Designing a minibinder against a cold shock domain

A lone tryptophan, lying on a β-strand beside exposed tyrosine and phenylalanine rings, was the landmark of this site. The target was a cold shock domain-containing protein from Bacillota, and the binder was a helical protein of 77 residues.

Target sequence: MQGQVKWFSSEKGYGFISCEEVENDIYVHFSDIQMKGYRTLEENDFVEFEYDEEMKKAVNVLKVSAPENTEEFNDAE

Starting binder: SEEEEIYEFLGVKPDTSLINIVLALRDLVREFLEDPERSEEERREYRRIGRKILRMLERRGKEDLARRMREIIRKLQ

Backbone model:
């Protein structure tokens, strides 16, 4: 699944991901972030993740590049 | 208000879903219990906030979430 970080608090160690496939924002804890070093996210980061429906949270969260826009953006720049 | 204290303690917005409030406290409590420098003052503060959340869940008829919150509070005894 793909989504966008709504916000993340490095102090609290959690935040939320917006995803069109799920009605509510999706909880993410820093321990579920797949990253070397300090596990944190920034507002508007794009992520790929799995949704754990039983726990109602994101797991295996990866920072990804911003999705490329439509063909118009792929054309020139 | 009691709900405002919850939002401020967790660092979340007032539009945060009830499940996400419960998940945020669960992880804060887990991290607190794993902290070798934890204090009784912190334990009391987590119990106080946990009871506020539980009352909110009960007022809104969210029995499944209330059961989960009672389990969290039990760990703070």
């Amino acid at each position: 699944m793909q989504g966008q970080v709504k916000w993340f608090s490095s102090e609290k160690g959690y935040g939320f991901i917006s995803c069109e496939e799920v009605e509510n924002d999706i909880y993410v804890h820093f321990s579920d972030i797949q990253m070397k070093g300090y596990r944190t996210l920034e507002e508007n980061d794009f992520v790929e993740f799995e949704y754990d429906e039983e726990m109602k949270k994101a797991v295996n969260v990866l920072k990804v590049s911003a999705p490329e826009n439509t063909e118009e953006f792929n054309d020139a720049e | 208000s009691e709900e405002e204290e919850i939002y401020e303690f967790l660092g979340v917005k007032p539009d945060t879903s009830l499940i996400n409030i419960v998940l945020a406290l669960r992880d804060l409590v887990r991290e607190f219990l794993e902290d070798p420098e934890r204090s009784e003052e912190e334990r009391r503060e987590y119990r106080r906030i946990g009871r506020k959340i539980l009352r909110m869940l009960e007022r809104r008829g969210k029995e499944d979430l209330a059961r989960r919150m009672r389990e969290i509070i039990r760990k703070l005894q």

Structures and binding outcomes here all came from calculation, and none from experiment. Each design was compared with the template, meaning the best design up to that point.

At the start, the binder's second helix lay across the target's Y14, F16, Y27 and H29. The preceding loop reached the tryptophan, W7, and the backbone of binder F9 and L10 hydrogen-bonded to target K12 and Y14.

Design 1. L10W caused a large decrease in predicted affinity. In the template, this residue of the first helix bonded to target Y14 through its backbone. The variant could not be placed reliably on the target. A backbone bond needs no particular side chain, so the bulky indole may have disturbed the packing that positioned it.

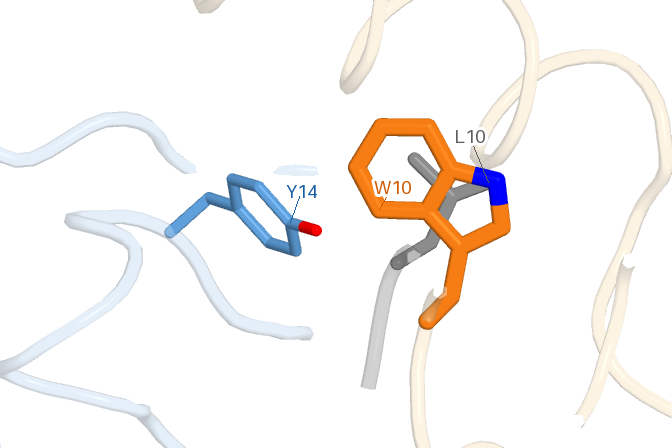
L10W laid onto the earlier design's pose near target Y14, with the old side chain gray, the new one orange and target residues blue. In every panel, a dashed line is a polar contact in that particular model; the description keeps to bonds found in a majority of the models.

Design 2. With K13P+D15S+N20H, predicted affinity increased greatly. In the loop, P13 met target W7, whereas the lysine had lacked a lasting partner, and S15 gave up the aspartate's faint contact with target K6. On the second helix, N20 had rested on target F16 and bonded to the backbone of D25. H20 instead lay against F16, Y27 and K56 and bonded to the K56 backbone.

Binder I19 and L23 also gained target M55, while T16 loosened from F16, and L23 and D27 each lost a contact with target Y27. Proline and histidine both suit aromatic surfaces, but no single edit could be credited. All three entered the template.

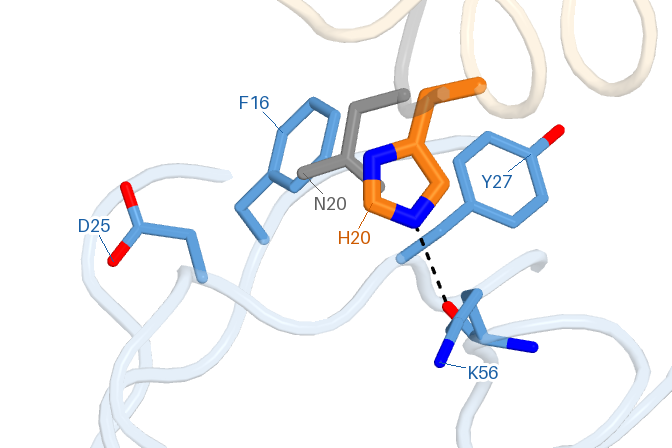
N20H with target F16, D25, Y27 and K56.

Design 3. E34A increased predicted affinity and was kept. Neither side chain at this second-helix position made a steady contact with the target, so the contacts did not explain the gain. Alanine may have stabilized the helix, or losing a negative charge may have suited this acidic target.

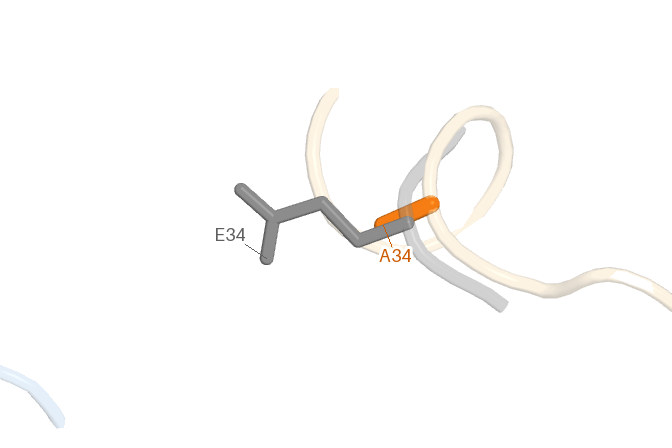
E34A, with no target residue close enough to be drawn.

Design 4. Predicted affinity decreased with E31R. The glutamate, on the second helix, had leaned against target F30, while the arginine hydrogen-bonded to the backbone of target E11. The new bond apparently did not make up for leaving the ring.

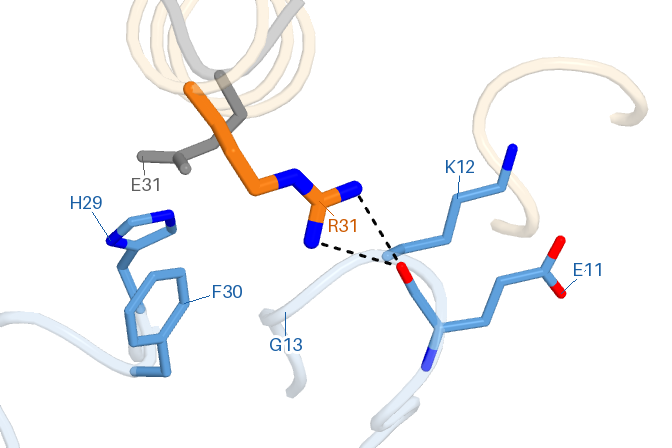
E31R with target E11, K12, G13, H29 and F30.

Design 5. H20M decreased predicted affinity sharply. Histidine had fitted among target F16, Y27 and K56, and with methionine no dependable binding arrangement emerged. The flexible, nonpolar chain probably could not replace a flat ring that also bonded to the K56 backbone.

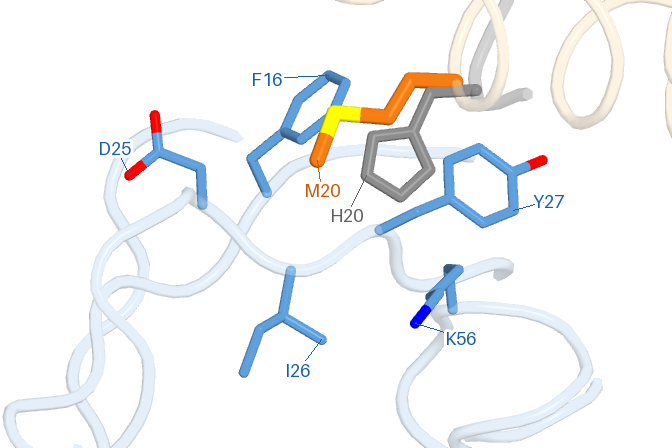
H20M with target F16, D25, I26, Y27 and K56.

Design 6. L23F brought a steep decrease in predicted affinity. Leucine, in the middle of the second helix, had touched target Y27 and M55. Phenylalanine kept both and added K57, so the contacts alone did not account for the loss. The rigid ring may have fitted the space less well.

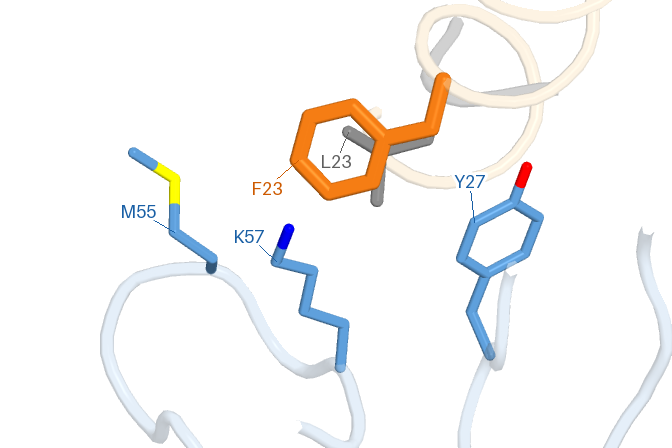
L23F with target Y27, M55 and K57.

Design 7. For T16Y, predicted affinity decreased by a wide margin. The loop threonine had only grazed target F16, whereas tyrosine pressed against F16 and D25 and hydrogen-bonded to D25. However, binder V12 lost target W7, and binder H20 lost target Y27. The larger residue seemed to gain its own contacts by displacing more useful ones.

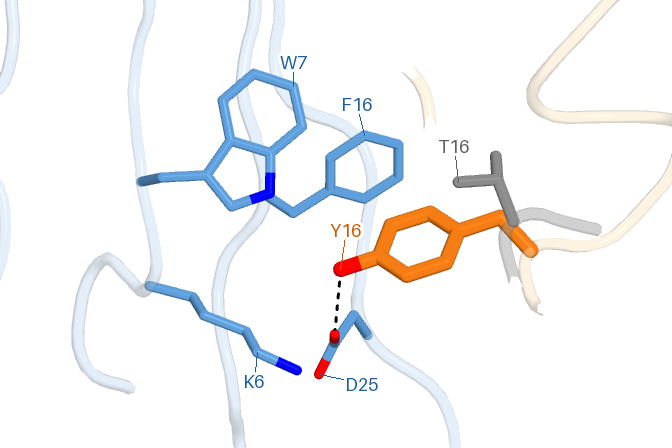
T16Y with target K6, W7, F16 and D25.

Design 8. P13I+D27Y+E31I decreased predicted affinity greatly. In the template, P13 had met target W7, D27 had bonded to target Y27 and touched H29, and E31 had met F30. The variant's position on the target was uncertain. Replacing the helix's acidic pair with greasier residues may have been costly, but the loop edit could equally have been responsible.

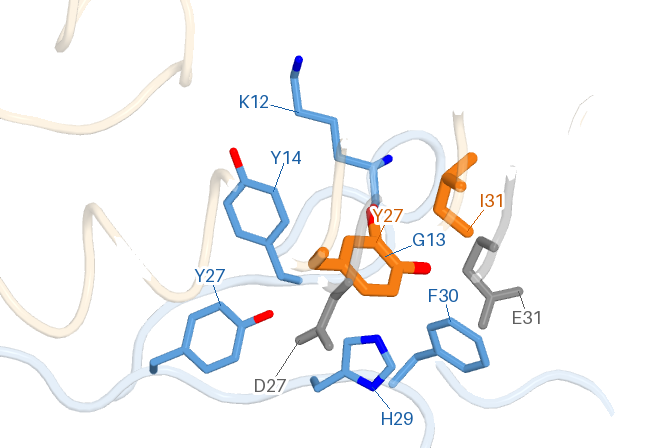
D27Y+E31I with target K12, G13, Y14, Y27, H29 and F30.

Design 9. R68M left predicted affinity essentially unchanged. From the fourth helix, both arginine and methionine merely brushed target M55, which suggested that this position contributed little here. The template retained arginine.

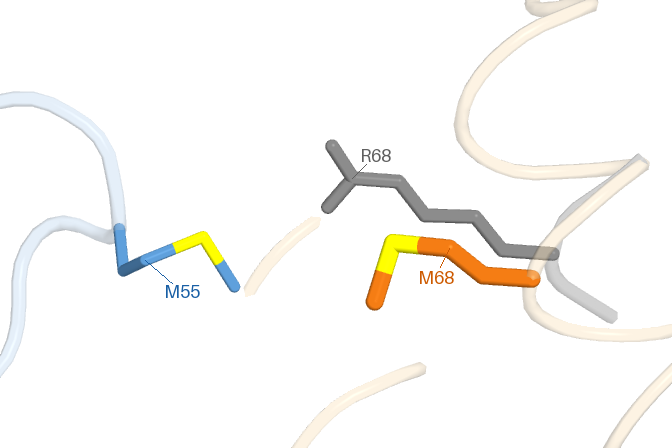
R68M with target M55.

Design 10. Predicted affinity increased with S17L. The loop serine had no regular partner, but leucine reached target N24, and binder D27 again lay against target Y27. The longer side chain probably covered extra surface at the rim without crowding the center. L17 joined the template.

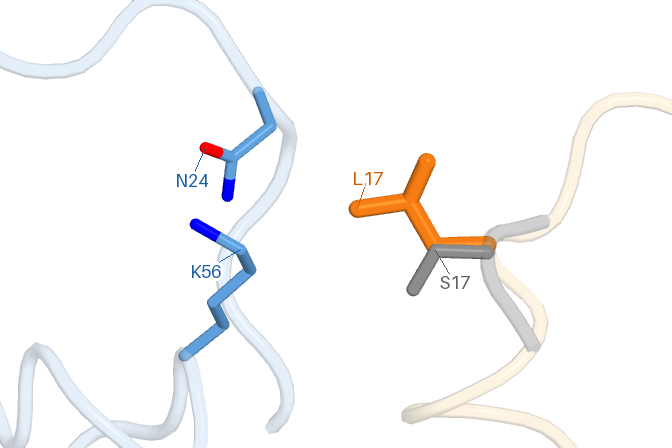
S17L with target N24 and K56.

Design 11. A large decrease in predicted affinity followed A24F. The alanine, on the second helix, had sat against target Y14. Phenylalanine touched Y14, F16 and Y27, but binder V12 lost target W7, as it had with T16Y. A small residue here likely let the helix approach the aromatic face closely.

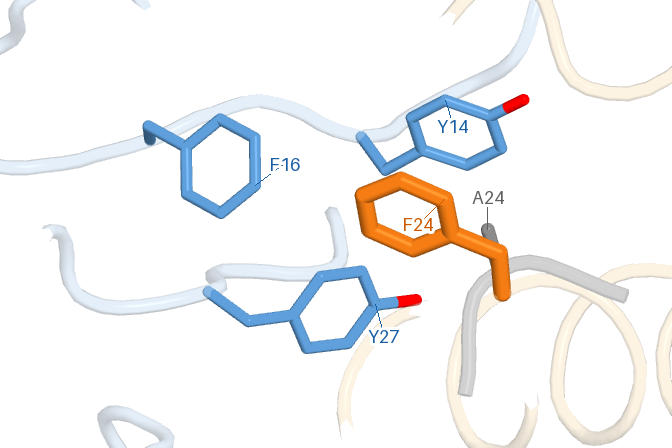
A24F with target Y14, F16 and Y27.

Design 12. With L10R+I19W+R26T, predicted affinity decreased heavily. L10 had supplied its backbone bond to target Y14, I19 had lain against target M55 and K56, and R26 had stood near the like charge of target K57. No trustworthy complex was obtained. Any relief of repulsion may have been outweighed by charge at position 10 or bulk at 19, though these effects could not be separated.

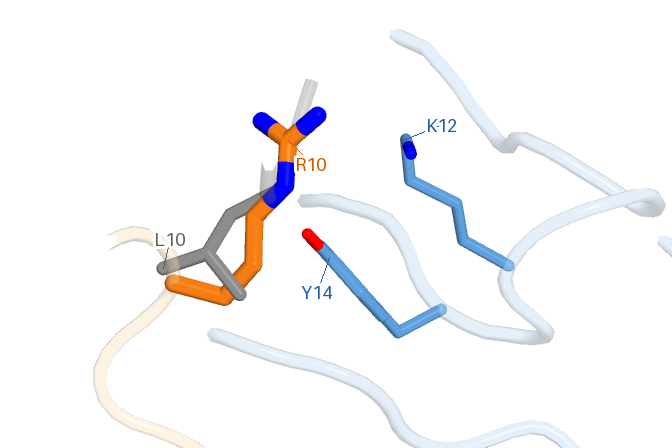
L10R with target K12 and Y14.

Design 13. G11F+L17A+L23R produced a large decrease in predicted affinity. G11, in the loop, had skimmed target W7, L17 had covered target N24, and L23 by now contacted target Y27, M55 and K57. The variant had no well-defined placement. Each edit offered a possible cause: a less flexible loop, a shortened rim contact, or a positive charge beside K57.

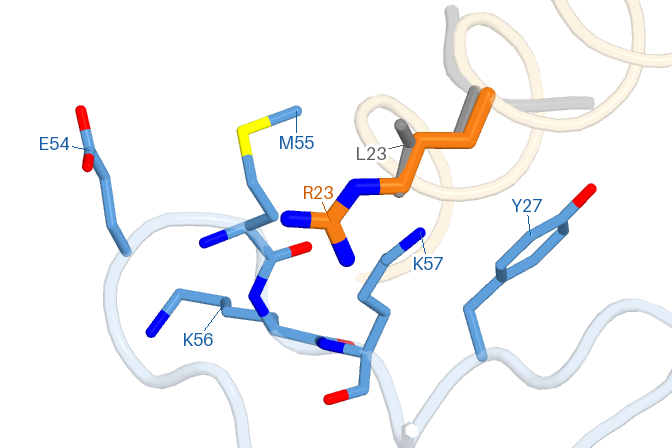
L23R laid onto the earlier design's pose, with target Y27, E54, M55, K56 and K57.

Design 14. H20L decreased predicted affinity substantially. Leucine preserved the contacts with target F16, Y27 and K56, and binder V12 gained F16, but the hydrogen bond to the K56 backbone disappeared. Together with H20M, this suggested that nonpolar filling was not enough, and that histidine's polarity or flat shape mattered.

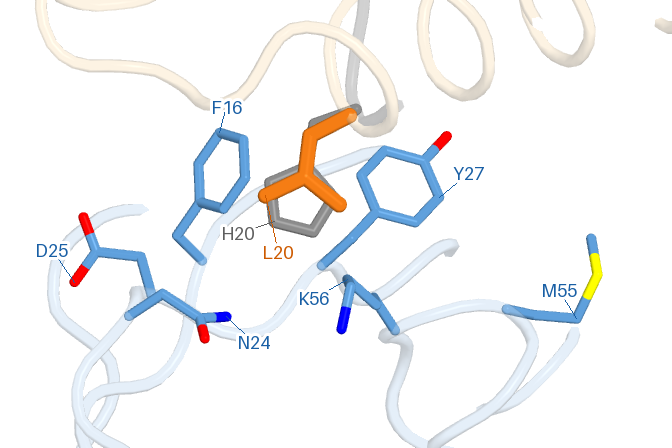
H20L with target F16, N24, D25, Y27, M55 and K56.

Design 15. L28Y decreased predicted affinity. Both side chains reached from the second helix to target K12 and Y14, and tyrosine added a hydrogen bond to K12. A bond to an exposed lysine competes with water, and it may have been worth less than leucine's fit.

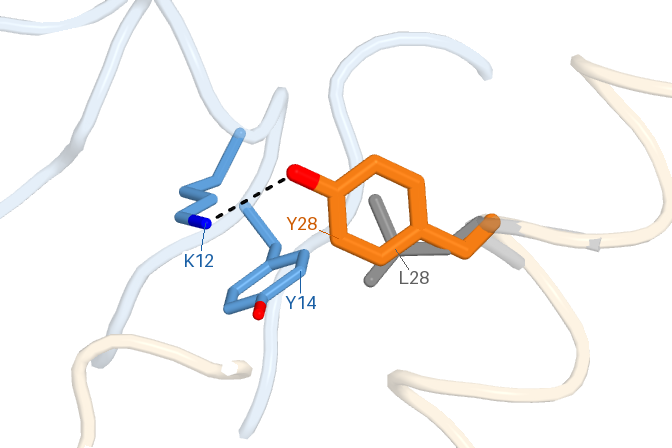
L28Y with target K12 and Y14.

Design 16. Predicted affinity held about level with R26K. The arginine, on the second helix, had been close to the positive charge of target K57, while lysine made no persistent contact. Binder R30 gained hydrogen bonds to target H29 and S31. These apparent advantages brought no net gain, and the edit was not retained.

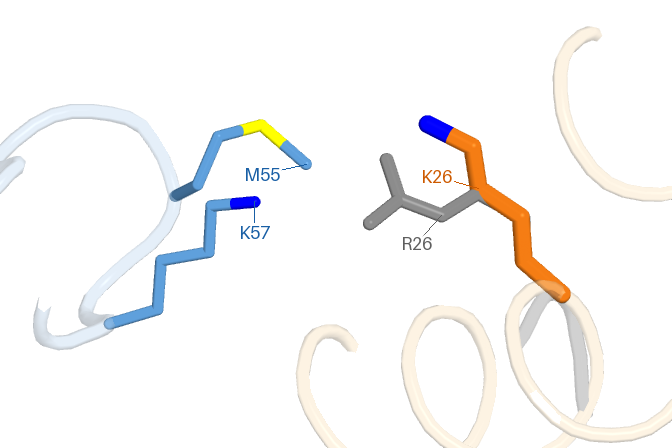
R26K with target M55 and K57.

The best binder was design 10, which carried K13P+D15S+S17L+N20H+E34A. Its predicted affinity was far above that of the start, and its interface was modelled with confidence. In that final model, binder R68 also formed a salt bridge with target E54, although its earlier replacement had made little difference.

Final binder: SEEEEIYEFLGVPPSTLLIHIVLALRDLVREFLADPERSEEERREYRRIGRKILRMLERRGKEDLARRMREIIRKLQ

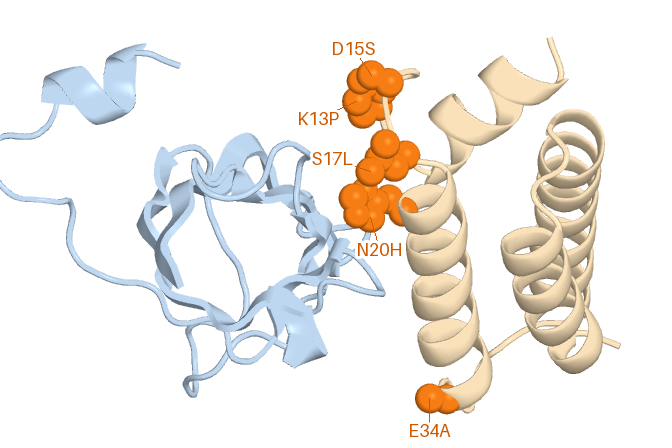
The final complex, with the target pale blue, the binder pale orange and side chains that differ from the start as orange spheres.

For this target, the predictions favored a helix fitted closely across the aromatic face. On the binder, they favored histidine at 20 to meet target F16 and Y27 and bond to the K56 backbone, a small alanine at 24 against Y14, and medium aliphatic residues at 19, 23 and 28. The better models also kept binder D27 bonded to target Y27 and binder E31 beside F30, with alanine at 34 away from the interface.

Around the edge, the predictions favored leucines at 10 and 17, with the backbone of 9 and 10 bonded to target K12 and Y14, and V12 resting on W7. They disfavored large aromatics at binder positions 10, 16, 23, 24 and 28, nonpolar substitutes at 20, and arginine at 31. Added contacts were a poor guide to predicted affinity, especially when they displaced existing ones.